Engineer: How does a nanobody grip a largely helical surface where charged side chains lie among greasy ones? Burying a charge without a partner costs energy, and the hydrophobic patches need a close fit. Our target is a SnoaL-like domain-containing protein from Actinomycetes, possibly just one domain of it.

Target: MNENNKAVRNKELVLHGFTRFAAGDIDVLRTLLAKDFVEHSPGNPSGREAFIAYIAESPVARARLDLKRVVADDEHVMMHYHMTTDDDPRGIAVVDIWRVVDGEIVEHWDVVQPVPEDSQIPHGMF

Starting nanobody: QVQLVESGGGLVQAGGSLRLSCAASGFTDEITGTHWYRQAPGKEREWVAAILSLDGDTHYADSVKGRFTISRDNAKNTVYLQMNSLKPEDTAVYYCNVRVLGSSGRYKQYWGQGTQVTVSA

Structure prediction before any mutation:
């Protein structure tokens, strides 16, 4: 009865991919994404190869990604992290939402919020 | 060659404890997680617990939560399942399952031979 651990296996897959990507291995996406991968994030193309080509030139491919939280169920994995670059050290808060079917990442959404000045976040942003 | 060796099973009275071990060797692909499953006679194999390699986070089936603890010793490449407050319902063959993400992007699973746990009333 594998169904009782599907959320754990989904988290396992996506977390591993995140770590390799954050270490500069962008090609990990080719091993994880379905060929007809569907993207909902504004401006990002759908399709595994188009998505990878686009992401490789995007700030996220060169950013420091500091993972804060991961939540998963039988279909989705949600990752909450702080993204920073040398040009934007305050950075942004990101939630990525990945849909996983049969061990493949098939779909993606995200939510992005710039990190404001400390006075606006008395308990921090994370 | 890849090997998974379980040990630590045995016969124990209800309320007792056992510690299972899963020693892994020969893996060249990156391990993503180690899982324990169990199978009682006449029943389907069921998932029990997992420890994820990335963050060391642990997960448990509802039936064992609070009684079982999974842990890892990286120096020995061994994962443990501490089983406390054992019940007759825990009687089963316990299997270690290791998942790896191969270079082709497909998960491969490896199973141990299993170790018997018998809990008497």
């Amino acid at each position: 009865m594998n169904e009782n651990n599907k959320a754990v296996r989904n988290k396992e897959l996506v977390l591993h991919g995140f770590t390799r990507f954050a270490a500069g291995d962008i090609d990990v996406l080719r091993t994880l994404l379905a060929k007809d991968f569907v993207e909902h994030s504004p401006g990002n193309p759908s399709g595994r190869e188009a998505f990878i080509a686009y992401i490789a030139e995007s700030p996220v491919a060169r950013a420091r990604l500091d993972l804060k939280r991961v939540v998963a169920d039988d279909e989705h994995v949600m990752m909450h992290y702080h993204m920073t670059t040398d040009d934007d050290p305050r950075g942004i808060a990101v939630v990525d939402i990945w849909r996983v079917v049969d061990g493949e990442i098939v779909e993606h959404w995200d939510v992005v919020q710039p990190v404001p000045e400390d006075s606006q976040i008395p308990h921090g942003m994370f | 060659q890849v090997q998974l060796v379980e040990s630590g099973g045995g016969l124990v009275q209800a309320g007792g404890s056992l510690r299972l071990s899963c020693a892994a060797s020969g893996f060249t692909d990156e391990i993503t997680g180690t899982h324990w499953y169990r199978q009682a006679p006449g029943k389907e194999r069921e998932w029990v617990a997992a420890i994820l390699s990335l963050d060391g986070d642990t997960h448990y089936a509802d039936s064992v939560k609070g009684r079982f603890t999974i842990s890892r010793d990286n120096a020995k490449n061994t994962v443990y399942l501490q089983m406390n407050s054992l019940k007759p319902e825990d009687t089963a063959v316990y299997y270690c399952n290791v998942r790896v993400l191969g270079s082709s992007g497909r998960y491969k699973q490896y199973w141990g031979q299993g170790t018997q746990v018998t809990v008497s009333a």

Analyst: All structures and binding effects here are computed, not measured. Numbering runs sequentially along each chain, without an antibody scheme. The starting design has no reliable pose, and it serves as our first template, the best design so far.

Engineer: Round one is L54F, in the binder's CDR2. What happens?

Analyst: Predicted affinity is about the same. Neither leucine nor phenylalanine gives a dependable pose, so there are no contacts to compare. The template stays.

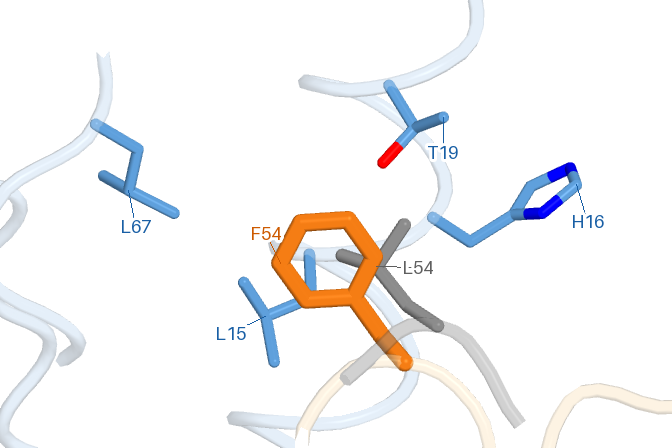
L54F near target Leu15, His16 and Thr19, with the old side chain gray, the new one orange and target residues blue. Here and below, any dashes link polar atoms that lie close in one sampled model; a bond that most other predictions lack is treated as absent in the text.

Engineer: And L54A?

Analyst: Predicted affinity is much higher. A defined pose appears, with Ala54 against target Leu15. A methyl group probably lets the loop approach where larger side chains cannot. This becomes the template.

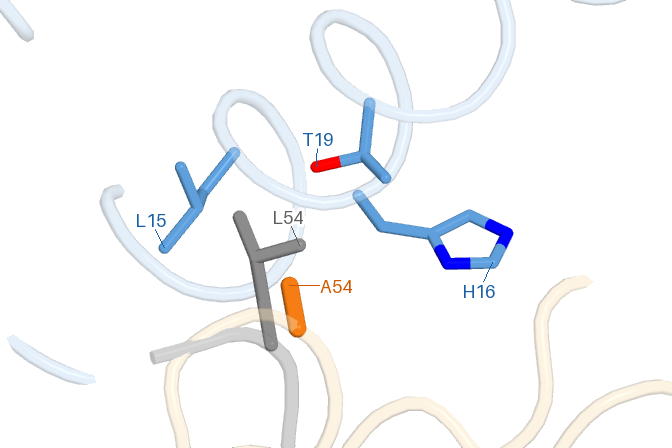
L54A with target Leu15, His16 and Thr19.

Engineer: What does H59W do, also in CDR2?

Analyst: It is predicted to destabilize the complex severely. His59 rests on target Val8, whereas tryptophan leaves no credible pose. Its double ring may be too large here.

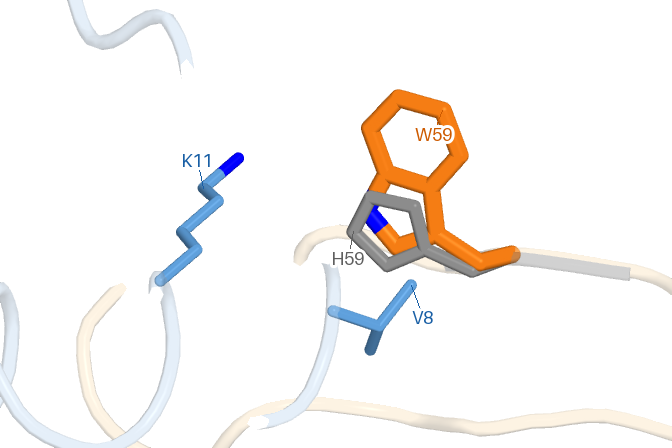
H59W overlaid on the template's pose, with target Val8 and Lys11.

Engineer: How about E30L/G105R/R106T, across CDR1 and CDR3?

Analyst: Predicted affinity is lower. Binder Glu30 and Arg106 form salt bridges with target Arg20 and Glu104 respectively, and neither replacement keeps a steady contact. Gly105 only grazes the target, while Arg105 brings positive charge near target Arg48. Binder Trp47 gains packing on target Asn4, but binder Tyr107 loses its hydrogen bond to the target's Leu13 backbone. Poorer charge pairing is a plausible cause, though no one mutation can be blamed.

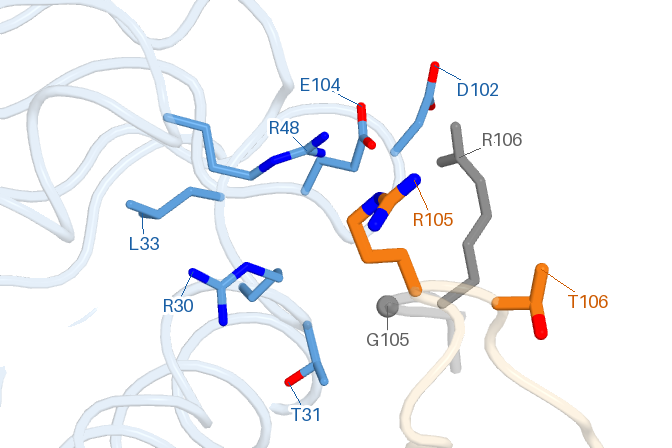
G105R/R106T with target Thr31, Arg48 and Glu104.

Engineer: What about H59F?

Analyst: Predicted affinity is far lower. The contact with target Val8 gives way to an uncertain pose, as with tryptophan. Histidine's compact size, its polarity or both may matter.

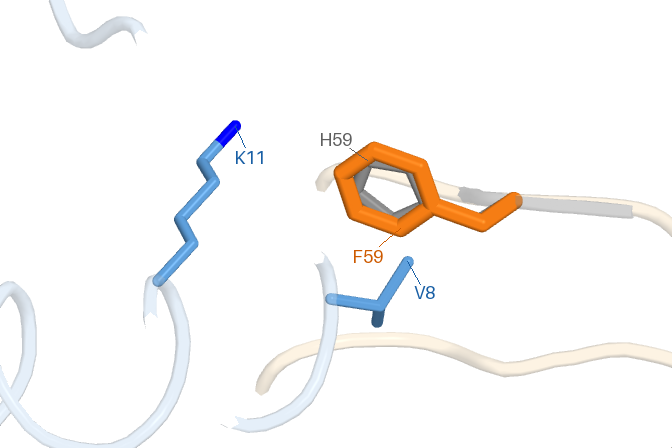
H59F overlaid on the template's pose, with target Val8 and Lys11.

Engineer: Next is T32M/A50I/R106L, one mutation in each CDR.

Analyst: The set is predicted to destabilize the complex strongly, and no reliable pose remains. In the template, Thr32 hydrogen-bonds to target Glu12 and lies against it and His16, Ala50 brushes target Val8, and Arg106 pairs with target Glu104. Crowding or the lost polar contacts could be responsible.

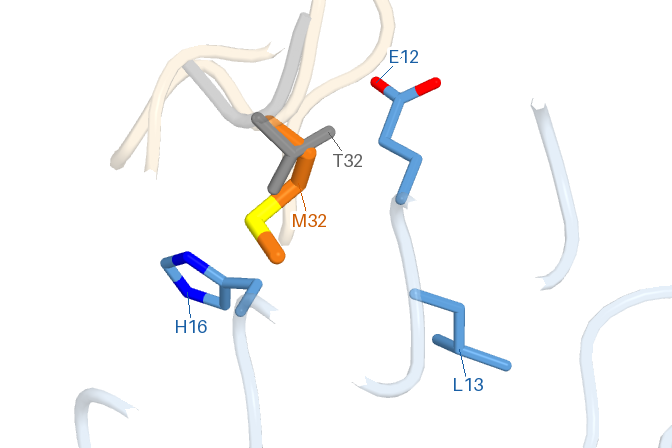
T32M overlaid on the template's pose, with target Glu12, Leu13 and His16.

Engineer: And E30D/L52Y/G105E, again spanning the CDRs?

Analyst: Predicted affinity is much lower, with no settled pose. Aspartate shortens the side chain that reaches target Arg20, tyrosine adds bulk where Leu52 sits against target Lys11 and Glu12, and glutamate replaces a flexible glycine beside target Thr31. Their effects cannot be separated, and the template still carries only L54A.

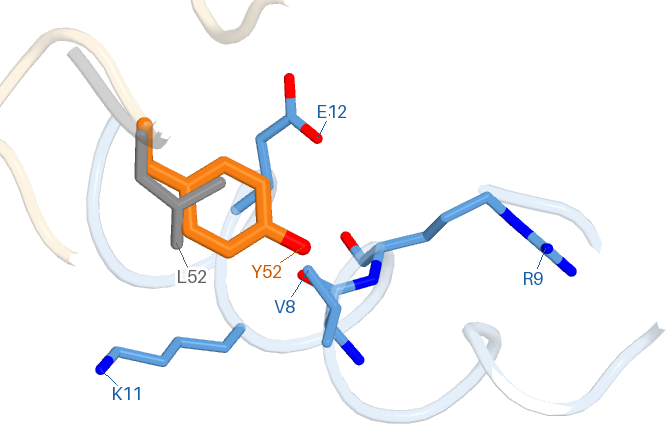
L52Y overlaid on the template's pose, with target Val8, Arg9, Lys11 and Glu12.

Engineer: What comes of A54N?

Analyst: It is predicted to destabilize the complex greatly. Alanine's contact with target Leu15 is replaced by no trustworthy pose at all. A larger, polar amide seems ill suited to that nonpolar spot.

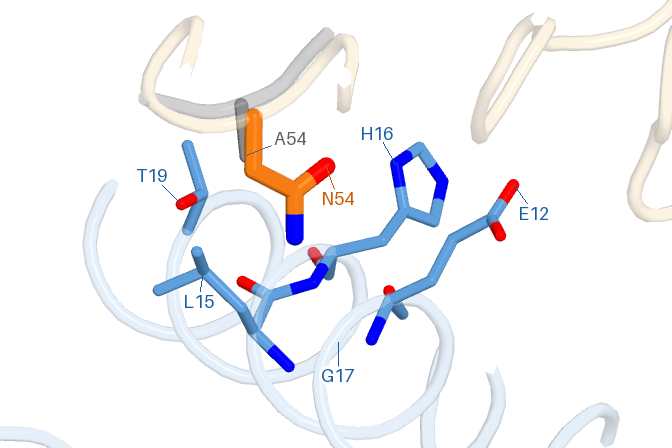
A54N overlaid on the template's pose, with target Glu12, Leu15, His16 and Thr19.

Engineer: How does Q109D fare, in CDR3?

Analyst: It is predicted to stabilize the complex substantially and joins the template. Gln109 has no steady contact, while Asp109 just reaches target Arg9. Binder His35 now packs against and hydrogen-bonds to that arginine, and binder Glu30 gains a hydrogen bond to target His16, although binder Tyr107 loses its backbone bond to target Leu13. The negative charge may help settle Arg9 into the interface.

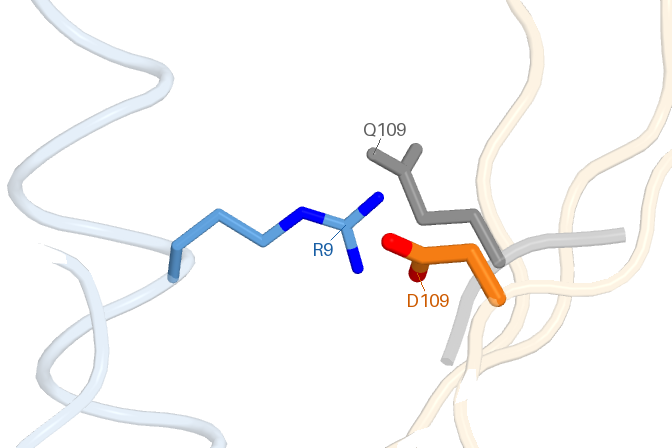
Q109D with target Arg9.

Engineer: What about R99F, in the same loop?

Analyst: Predicted affinity is lower. Binder Arg99 lies against target Arg9 despite their like charges. Phenylalanine keeps the contact and removes the repulsion, so the contacts do not explain the drop.

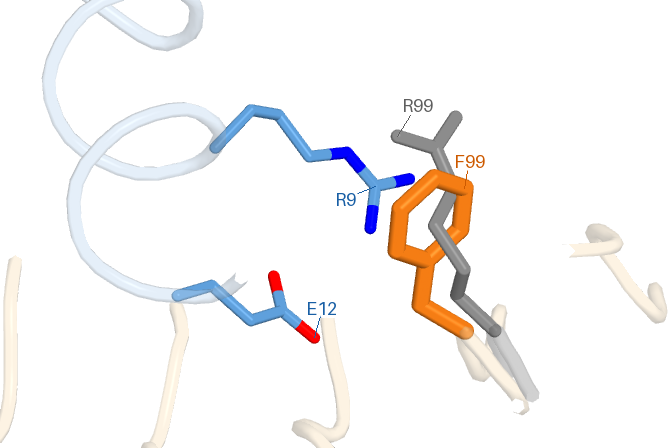
R99F with target Arg9 and Glu12.

Engineer: And R99L?

Analyst: Here predicted affinity is far lower. Leucine also removes the charge beside target Arg9, yet the pose becomes unreliable. Neutrality alone is evidently not enough.

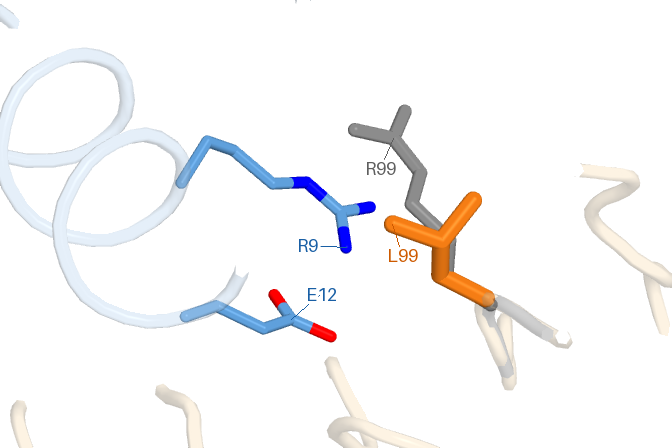
R99L overlaid on the template's pose, with target Arg9 and Glu12.

Engineer: What does R99Q give?

Analyst: Predicted affinity is essentially unchanged, so Arg99 stays. Glutamine contacts target Glu12 instead of Arg9. On this template, a flexible polar side chain seems to suit the charged surroundings better than a hydrophobic one.

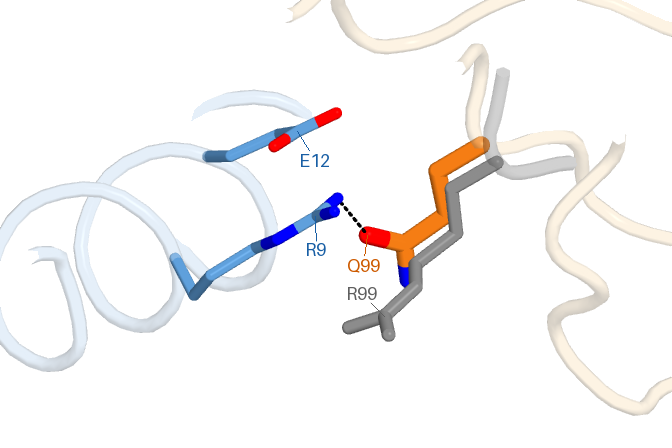
R99Q with target Arg9 and Glu12.

Engineer: Now A50V/L52D/L101F, in CDR2 and CDR3?

Analyst: Together they are predicted to destabilize the complex. Val50 sits more fully on target Val8, but Asp52 only skims target Glu12 and Leu15, giving up leucine's packing. Leu101 contacts target Leu13, His16 and Leu32, whereas Phe101 covers His16, Arg20, Val28 and Thr31. Binder Gly105 and Tyr107 also gain contacts with target Thr31. An acid near Glu12 might outweigh those gains, but this round cannot isolate it.

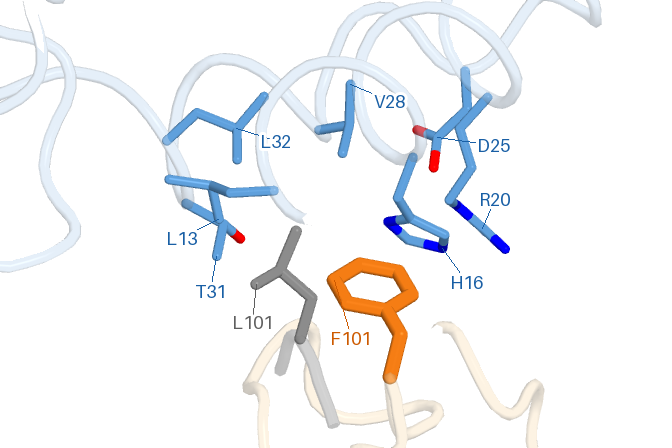
L101F with target Leu13, His16, Arg20, Val28, Thr31 and Leu32.

Engineer: And T32V/R99F/L101F?

Analyst: Predicted affinity is higher, and all three enter the template. Val32 gives up threonine's hydrogen bond to target Glu12 but still packs on it and His16. Phe99 lies against target Arg9 and Glu12, and Phe101 against His16, Arg20 and Val28. Binder Gly105 gains a backbone hydrogen bond to target Thr31 and binder Tyr107 packs there, while binder Tyr37 loses its hydrogen bond to target Arg9. Since R99F alone lowers predicted affinity, its companions either compensate or change how it fits. The credit belongs to the combination.

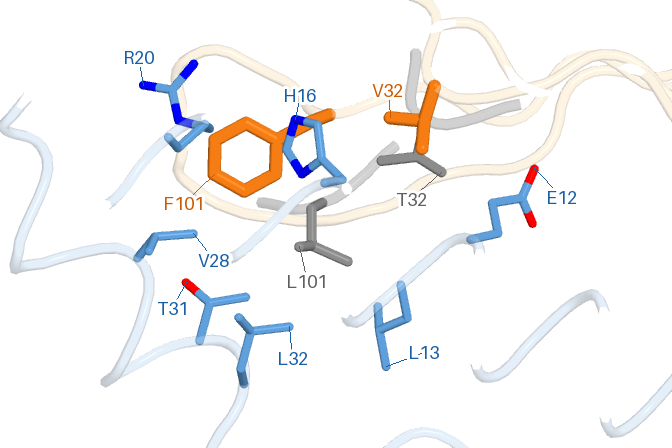
L101F/T32V with target Glu12, His16, Arg20 and Val28.

Engineer: What happens with L52G, in CDR2?

Analyst: It is predicted to destabilize the complex sharply, leaving no dependable pose. Glycine removes the side chain lying against target Lys11 and Glu12 and may loosen the loop. This lone mutation suggests that Leu52 matters in its own right.

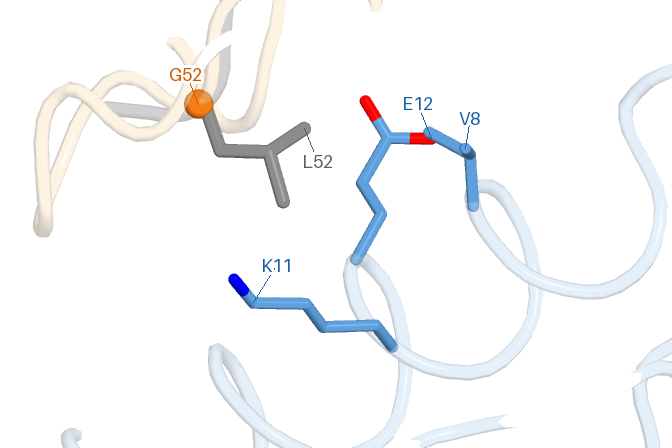
L52G overlaid on the template's pose, with target Val8, Lys11 and Glu12.

Engineer: And A54K?

Analyst: Predicted affinity is much lower. The pose shifts, and Lys54 meets target Thr19 instead of Leu15. Binder Asp55 loses its salt bridge to target Lys11 and its packing on Leu15, and binder Phe101 leaves target Val28. Like the other substitutions here, this points to limited room.

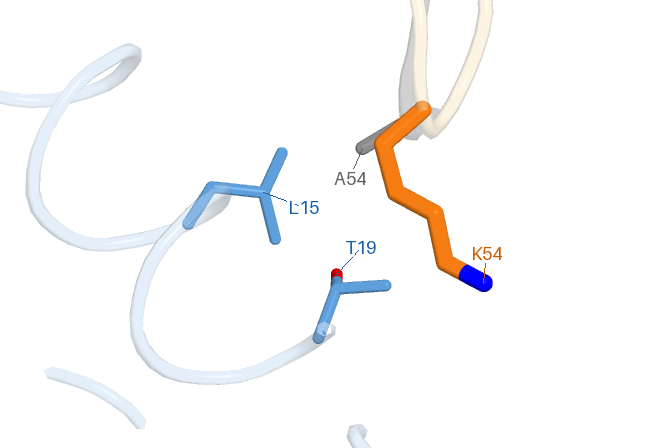
A54K with target Leu15 and Thr19.

Engineer: How about F101Y, in CDR3?

Analyst: Predicted affinity barely changes. Tyrosine keeps the contacts with target His16, Arg20 and Val28 and adds Thr31. The hydroxyl seems tolerated without clear benefit, so Phe101 remains.

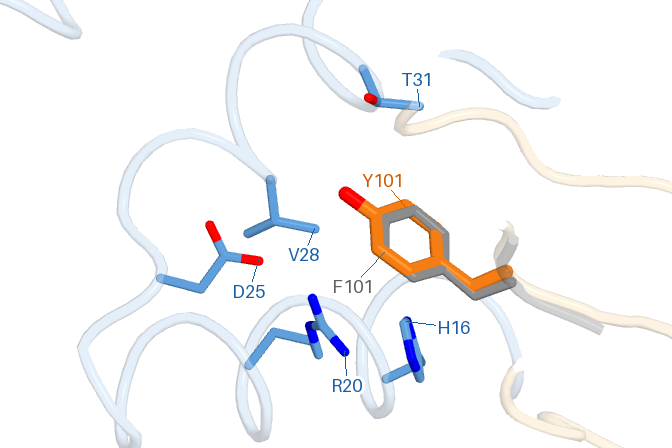
F101Y with target His16, Arg20, Val28 and Thr31.

Engineer: Which design comes out best overall?

Analyst: The one carrying T32V/L54A/R99F/L101F/Q109D. Its predicted affinity is far higher than the start's, and its interface is modelled with confidence.

Final nanobody: QVQLVESGGGLVQAGGSLRLSCAASGFTDEIVGTHWYRQAPGKEREWVAAILSADGDTHYADSVKGRFTISRDNAKNTVYLQMNSLKPEDTAVYYCNVFVFGSSGRYKDYWGQGTQVTVSA

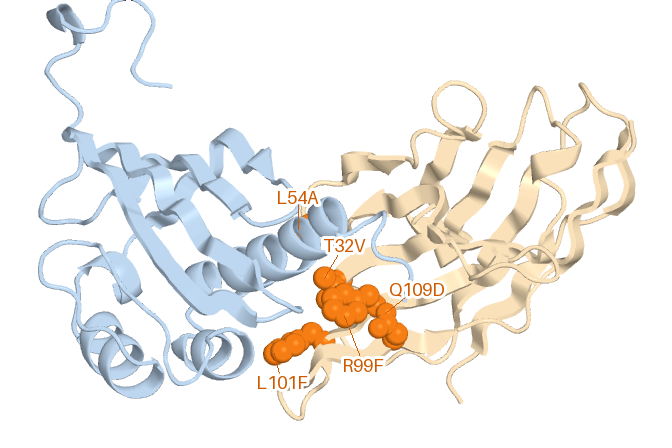
The whole final complex, with the target pale blue, the binder pale orange and side chains that differ from the start as orange spheres.

Engineer: So what does this target want from a binder?

Analyst: The predictions favor acids facing its basic residues: binder Glu30 at target Arg20, Asp55 and Asp57 at Lys11, and Asp109, which forms a salt bridge in the final model, at Arg9. Binder His35 adds hydrogen bonds to target Arg9 and Glu12.

They also favor closely fitted packing: small Ala54 on target Leu15, Leu52 on Lys11 and Glu12, and His59 on Val8. An aromatic ring at binder position 101 covers target His16, Arg20 and Val28, while binder Tyr107 spans target Leu13, His16, Thr31 and Leu32. The binder's Val32, Phe99 and Phe101 are supported as a set.

The predictions argue against side chains larger than alanine at binder position 54, hydrophobic rings at 59, glycine at 52, and a hydrophobic swap at 99 made on its own.